# Mutating a minibinder against a DUF4019 domain-containing protein

The starting design is a 66-residue minibinder that lays its first strand alongside a strand of its target, a DUF4019 domain-containing protein from Rhodanobacteraceae.

Target sequence: MSARLFFAALLMLSMAAARAQTPSPNSSKPSAPVALTPQQKSLQAVVDKVGPQLIKVATEVAELVDQNKAGDVWDHASDIAKAIVTRDIFISQVSAARASMGAVTSRKLDTVTSSVYSGQGTSGGGPIVPAGTYINVVFATQFANSPKTVHELVSFHLDPDQHWRVTGYTLR

Starting design: MSSRAEYFLVMKPLPSGRVVLIILRLDDGEEPVVYVPADDPEAEAAAREYMRRLGITDYRLEDFDD

Structure prediction before any mutation:
Amino acid sequence: MSARLFFAALLMLSMAAARAQTPSPNSSKPSAPVALTPQQKSLQAVVDKVGPQLIKVATEVAELVDQNKAGDVWDHASDIAKAIVTRDIFISQVSAARASMGAVTSRKLDTVTSSVYSGQGTSGGGPIVPAGTYINVVFATQFANSPKTVHELVSFHLDPDQHWRVTGYTLR
Amino acid sequence: MSSRAEYFLVMKPLPSGRVVLIILRLDDGEEPVVYVPADDPEAEAAAREYMRRLGITDYRLEDFDD
């Protein structure tokens, strides 16, 4: 597994496309709304509190990448990211991802996603995402040389000192 | 997927300007479930569009109330 693939594995969700399983439709259940779990409520409260600031930081990160300053992004990244990838590898991976895209012509917020990882692997193997709470700010971005909208994911981890720090930048 | 999140919260801005919460449960070996705010057709439409973008076509949609 390359460091490039492992770094991307700190980002969520597109890997959920592996397969959907349809055990059965629920044809006769009552249509009662469910209550959020305490963990879901706690995570929602965190996202509501810090989300606006993380959108602002993620915009600054994306603009640093636009300026070919991925080194500055890495310099302020979480220690979990720094333990996985060297500064030079991070810079070269971001540069390679952006190399043919051209200038940004439009960047709009798409979603803010959040998740909690247990730190345990799956039965399928592969790299393990470190335990903890993550927030991804996702932009829908149009590049001059790309005919399709590209999703820029800026990932944050809640570090032990309770600061949110960047853990990755990925194009999808 | 080598690591799996236990659940995902998605804050999605809508064309109306509202921001809605969508919750995904994507447990291994189980049917995916998408939770949307009760009685909110715009949120349901946004959730279905989001799942289509992810390539997930077989899922159960549920309401949440909070």
């Amino acid at each position: 597994m390359s460091a490039r693939l492992f770094f991307a594995a700190l980002l969520m969700l597109s890997m959920a496309a592996a397969r959907a399983q349809t055990p059965s439709p629920n044809s006769s259940k009552p249509s009662a709304p469910v209550a959020l779990t305490p963990q879901q409520k706690s995570l929602q409260a965190v996202v509501d509190k810090v989300g606006p600031q993380l959108i602002k930081v993620a915009t600054e990160v994306a603009e640093l990448v636009d300026q070919n300053k991925a080194g500055d992004v890495w310099d302020h990244a979480s220690d979990i990211a720094k333990a996985i990838v060297t500064r030079d590898i991070f810079i070269s991976q971001v540069s390679a991802a952006r190399a043919s895209m051209g200038a940004v012509t439009s960047r709009k917020l798409d979603t803010v996603t959040s998740s909690v990882y247990s730190g345990q692997g799956t039965s399928g193997g592969g790299p393990i995402v470190p335990a903890g709470t993550y927030i991804n700010v996702v932009f829908a971005t149009q590049f001059a040389n790309s005919p399709k909208t590209v999703h820029e994911l800026v990932s944050f981890h809640l570090d032990p000192d309770q600061h949110w720090r960047v853990t990755g930048y990925t194009l999808r | 997927m080598s690591s799996r999140a236990e659940y995902f919260l998605v804050m999605k801005p809508l064309p109306s300007g509202r921001v809605v919460l969508i919750i995904l449960r994507l447990d291994d070996g189980e049917e995916p479930v998408v939770y949307v705010p009760a009685d909110d057709p715009e949120a349901e439409a946004a959730a279905r569009e989001y799942m289509r973008r992810l390539g997930i076509t077989d899922y159960r949609l549920e309401d949440f109330d909070d």

Binder L9 and M11 form backbone hydrogen bonds with target S114 and V112, while binder K12 and R53 form salt bridges with target D110. Binder Y7, L9, L21 and I23 rest against a target helix, and binder residues 63–65 follow the target loop around V34. Below, residues belong to the binder unless marked as the target's.

All structures and binding changes here are computational predictions, not experimental observations. Each step mutates the parent sequence, meaning the best design so far.

## Step 1: S2V+K12F

S2V+K12F is a large predicted regression from the parent sequence. Loop residue S2 only grazes target Q120, but K12 pairs with target D110, which phenylalanine cannot do. The variant cannot be placed reliably, perhaps because that charge is lost.

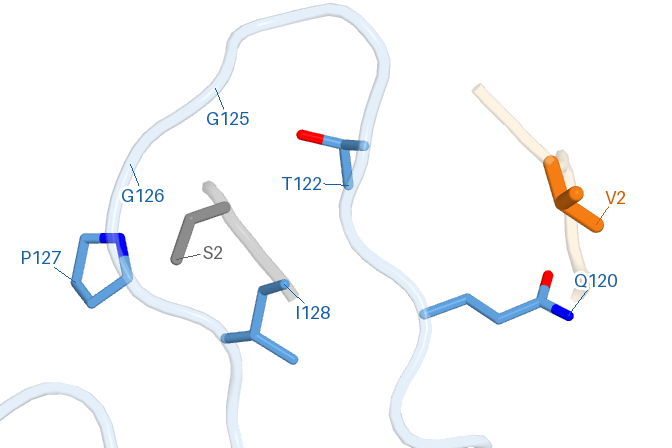
S2V overlaid on the parent's pose near target Q120 and T122, with the old side chain gray, the new one orange and target residues blue. These views use one predicted model apiece and draw its polar contacts as dashes; the text counts only contacts that most of the models share.

## Step 2: F8Y+K12G

When introduced into this binder, F8Y+K12G is predicted to impair binding severely. F8 lies against target M12, L13 and S115. Tyrosine adds a hydroxyl there, while glycine removes the salt bridge and may loosen the strand. No dependable pose emerges to distinguish these effects.

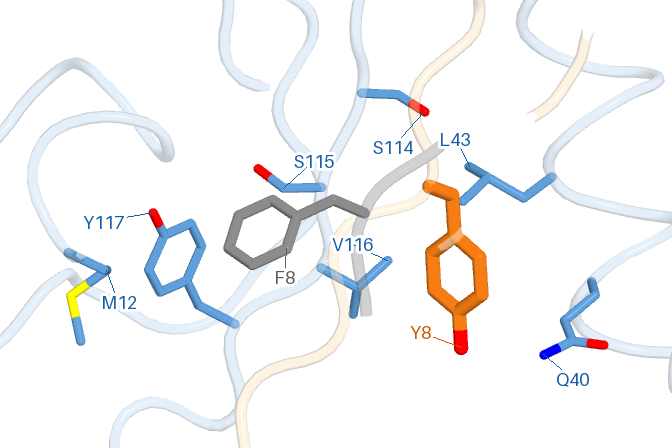
F8Y beside target M12, S115 and Y117.

## Step 3: E62R

Following E62R, the target is expected to be bound less well than by the parent sequence. E62, on the fourth strand, has no stable target contact, and the variant's placement is uncertain, so contacts do not explain the cost of this charge reversal.

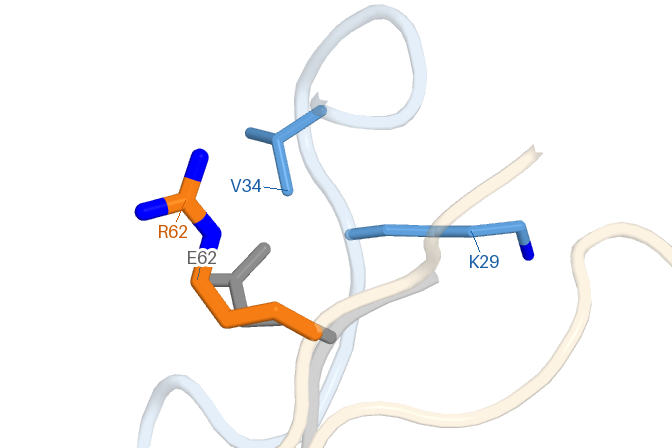
E62R with target K29 and V34.

## Step 4: F8V+E62D

F8V+E62D appears to improve predicted binding greatly. Valine trades the ring's packing for light contact with target T113, S114 and S115, and L26 gains contact with target M15. Position 62 still has no steady partner. A small, β-branched residue may suit the first strand, though this step alone cannot assign credit. Both mutations carry forward.

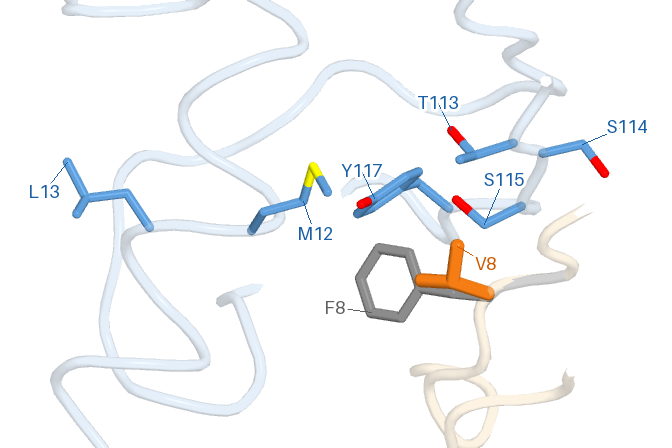
F8V among target M12, L13, T113 and S115.

## Step 5: V8F

V8F marks a steep computed decline from the new parent sequence. The restored ring meets target A16, S115 and Y117, and I56 reaches target A17, but Y7 loses target L43 and L26 loses target M15. Because D62 remains, this reversal isolates valine's advantage, suggesting that bulk here disturbs packing elsewhere. V8 stays.

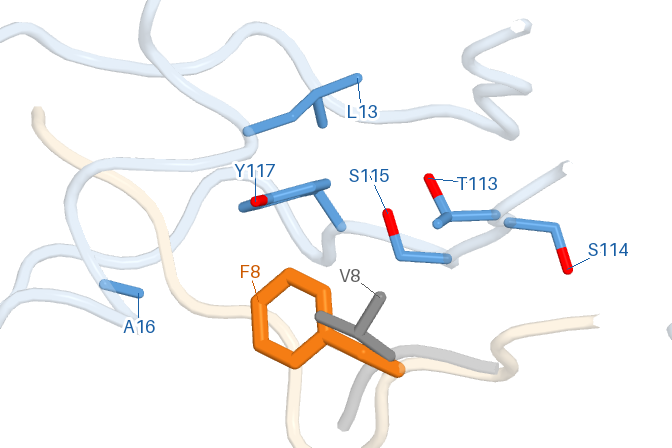
V8F beside target A16, S115 and Y117.

## Step 6: L9I+E30F+R60Q

In this binder, L9I+E30F+R60Q sharply impairs modelled binding. L9 nestles against target L43 and Q44, loop residue E30 has no steady partner, and R60 brushes target N26 and S28. Isoleucine branches nearer the backbone and may fit the target helix poorly, but without a reliable pose the cause stays open.

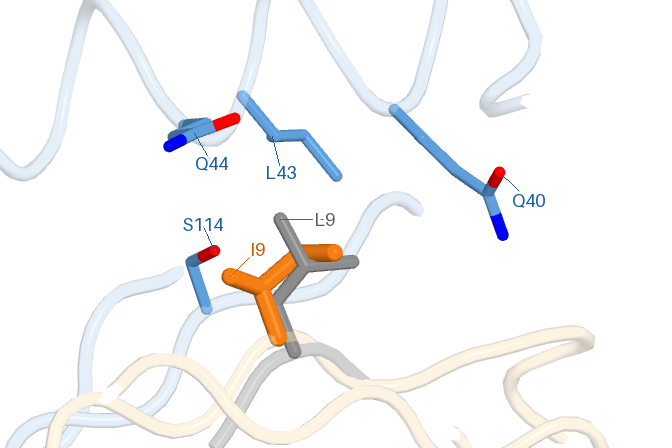
L9I with target Q40, L43, Q44 and S114.

## Step 7: M1F+Y7F+G55L

With M1F+Y7F+G55L, the design is predicted to bind better than the parent sequence. F7 keeps tyrosine's contacts with target Q40 and L43 and adds target Q39. Previously unengaged, position 1 now skims target G121 and T122, while loop position 55 loses a faint contact with target A20. Dropping the hydroxyl may help the ring settle against the helix, but no mutation is isolated. All three are kept.

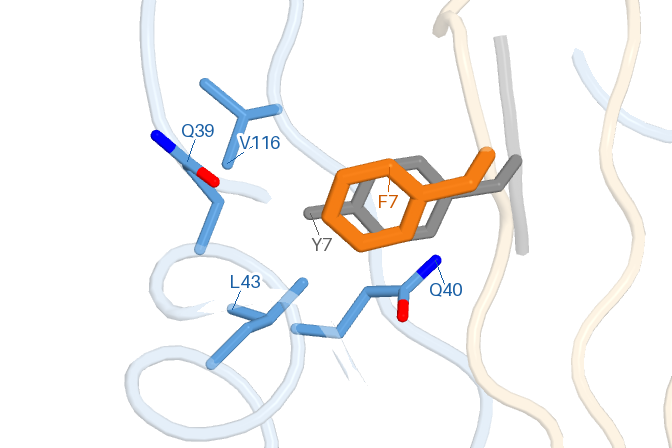
Y7F beside target Q39, Q40 and L43.

## Step 8: R4E+I23R

R4E+I23R appears to weaken predicted binding drastically, leaving no trustworthy pose. Loop residue R4 only brushes target Y117, whereas I23, on the second strand, rests on target Q40. A long, charged arginine may suit that packing site poorly, although the charge reversal at position 4 could also matter.

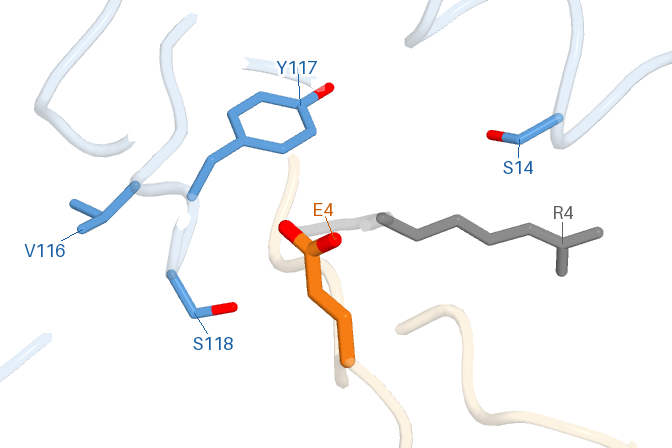
R4E overlaid on the parent's pose near target V116, Y117 and S118.

## Step 9: S3Y+V10P

S3Y+V10P is a major predicted setback. In the parent sequence, S3 shares a backbone hydrogen bond with target Q120, and V10 sits against target T111 and T113. The variant has no clear placement. Proline lacks an amide hydrogen and restricts the backbone, so it plausibly distorts the pairing strand.

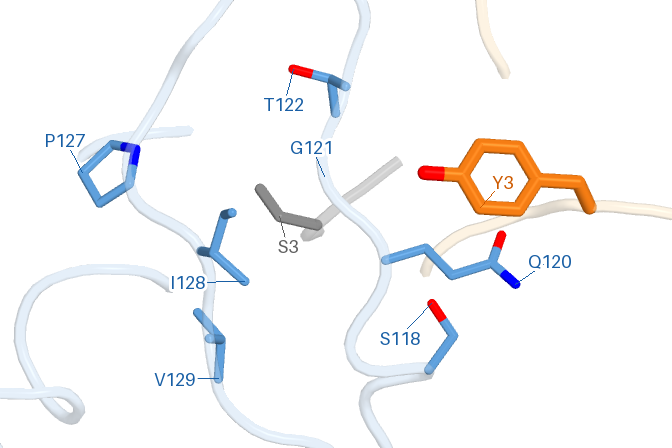
S3Y overlaid on the parent's pose near target S118, Q120 and T122.

## Step 10: V8P+K12R

Introducing V8P+K12R greatly impairs computed binding. V8 lightly touches target residues 113–115 and K12 leans on target T111, but their replacements cannot be positioned reliably. Arginine preserves the positive charge, making proline in the strand the likelier, though unproven, cause.

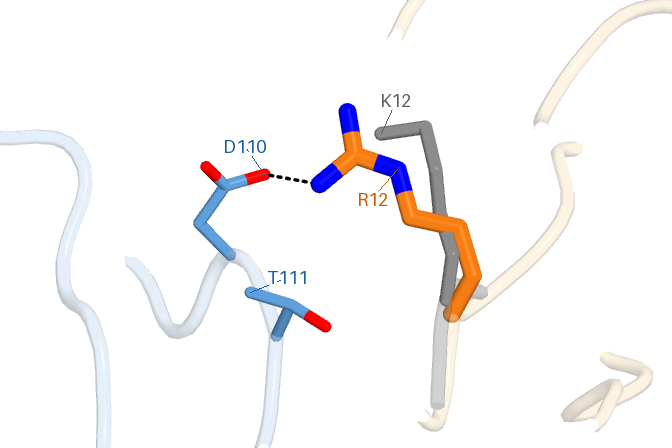
K12R with target D110 and T111.

## Step 11: D62R

Following D62R, the target is expected to be bound better than by the parent sequence. Both side chains lie against target P30, so contacts offer little explanation. Arginine here was unfavorable in step 3, which suggests that its value depends on the surrounding sequence and the residue it replaces. R62 carries forward.

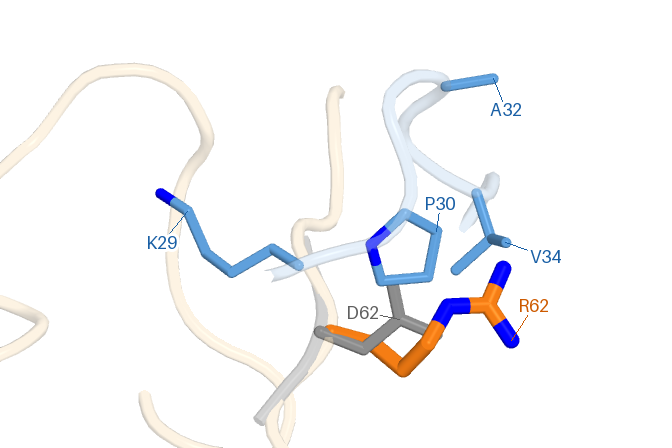
D62R near target K29, P30, A32 and V34.

## Step 12: K12M+L26Y+F64Y

K12M+L26Y+F64Y appears to reduce modelled binding substantially. M12 retains contact with target T111 but loses the salt bridge to target D110, and neighboring P13 loses target L109. Y26 gives up leucine's contact with target L13, while Y64 still meets target V34 and L36. Lost charge pairing and lost hydrophobic packing may both contribute.

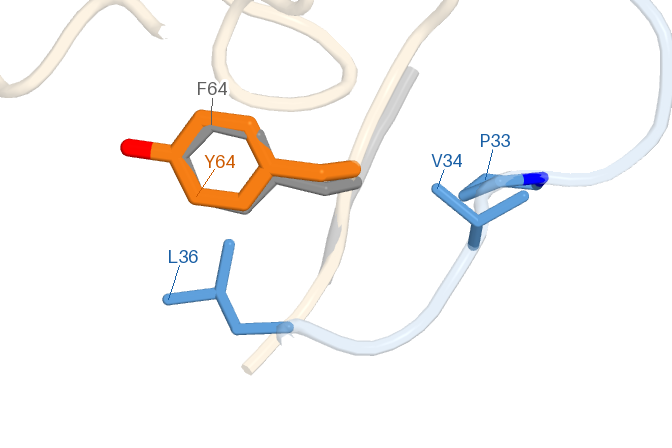
F64Y beside target P33, V34 and L36.

## Step 13: R60L

R60L brings a large predicted drop from the parent sequence, with no convincing pose. R60, on the fourth strand, only grazes target N26, too little to explain the result. This position may need a charged side chain.

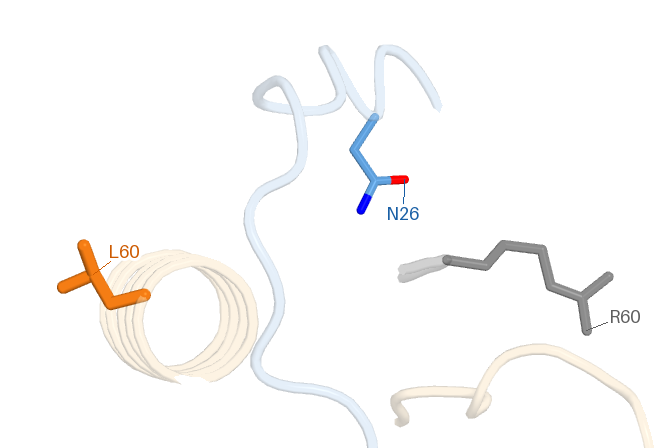
R60L overlaid on the parent's pose near target N26.

## Step 14: L54I

When introduced into this binder, L54I has essentially no effect on predicted binding. Helix residue L54 has no lasting target contact, and isoleucine just reaches target S14, while Y50 gains contact with target T111. This peripheral site seems to tolerate either isomer. The parent sequence keeps L54.

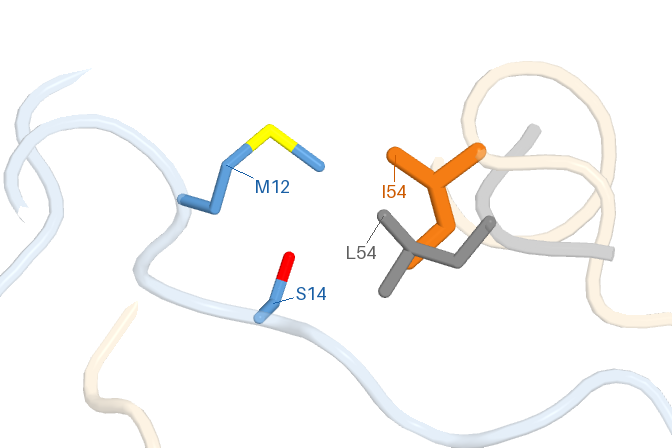
L54I with target M12 and S14.

## Step 15: F7Y+L21P+L61V

After F7Y+L21P+L61V, binding is expected to be far weaker than with the parent sequence. F7 and L21 both rest on the target helix, L21 at target Q44, and L61 meets target K29. Proline may disrupt the second strand, but the variant's pose is unresolved and any of the three could contribute.

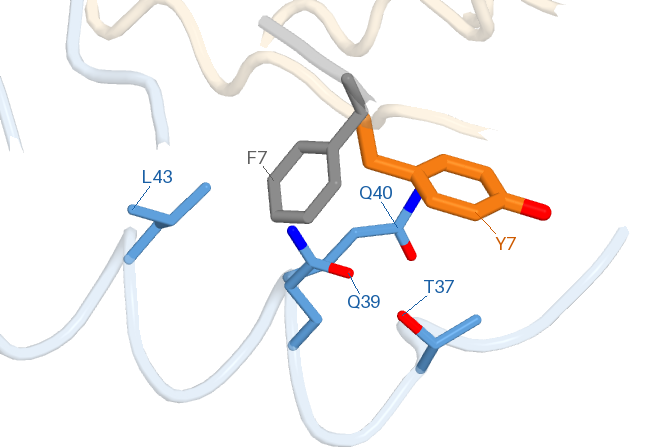
F7Y among target T37, Q39, Q40 and L43.

## Step 16: M11R+D58R

M11R+D58R appears to impair predicted binding severely, with no reliable placement. M11 pairs through its backbone with target V112, while loop residue D58 skims target Q21, T22 and S24. Arginine could make the same backbone bond, so side-chain fit or added positive charge may be responsible.

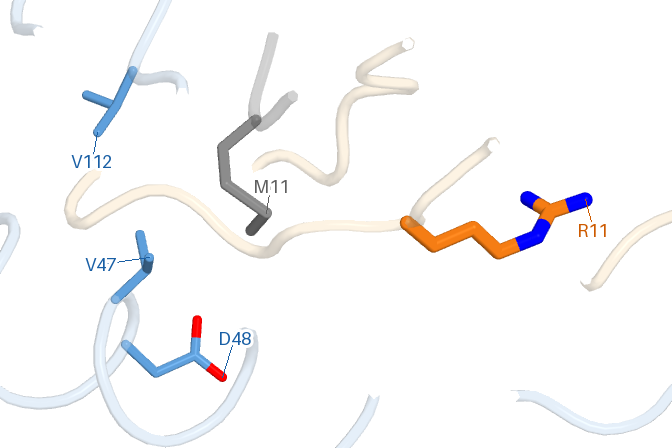
M11R overlaid on the parent's pose near target V47, D48 and V112.

## The final design

The best design comes from step 11. It carries M1F+Y7F+F8V+G55L+E62R relative to the start and is predicted to bind far better.

Final sequence: FSSRAEFVLVMKPLPSGRVVLIILRLDDGEEPVVYVPADDPEAEAAAREYMRRLLITDYRLRDFDD

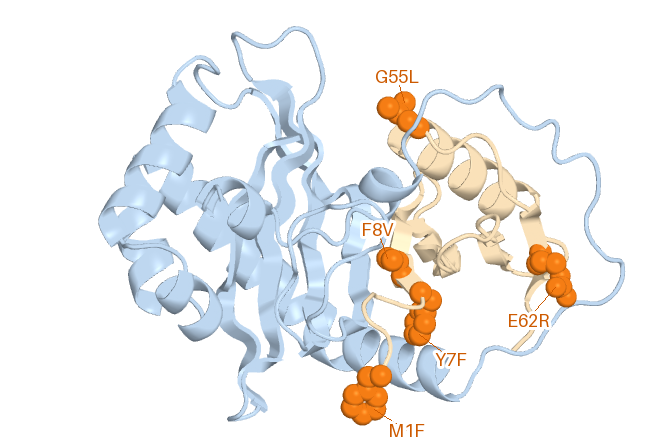
The final complex, with the target pale blue, the binder pale orange and side chains that differ from the start as orange spheres.

## What this target wants from a binder

The predictions favor an intact first strand, with L9 and M11 pairing with target S114 and V112, and V10 covering target T111 and T113. The clearest side-chain preference along it is compact valine over phenylalanine at position 8.

Around that strand, the favored design sets hydrophobic F7, L9, L21 and I23 against the target helix, and V8, L24 and L26 against target L13. Positive K12 and R53 pair with target D110. D63 and D65 hydrogen-bond through their backbones to target V34, with aromatic F64 packed alongside. Arginine is preferred over leucine at position 60, but helps at position 62 only in the later sequence.

The predictions also argue against proline in the strands, replacing K12, and arginine at positions 11 or 23, although each of these was tested only alongside other mutations.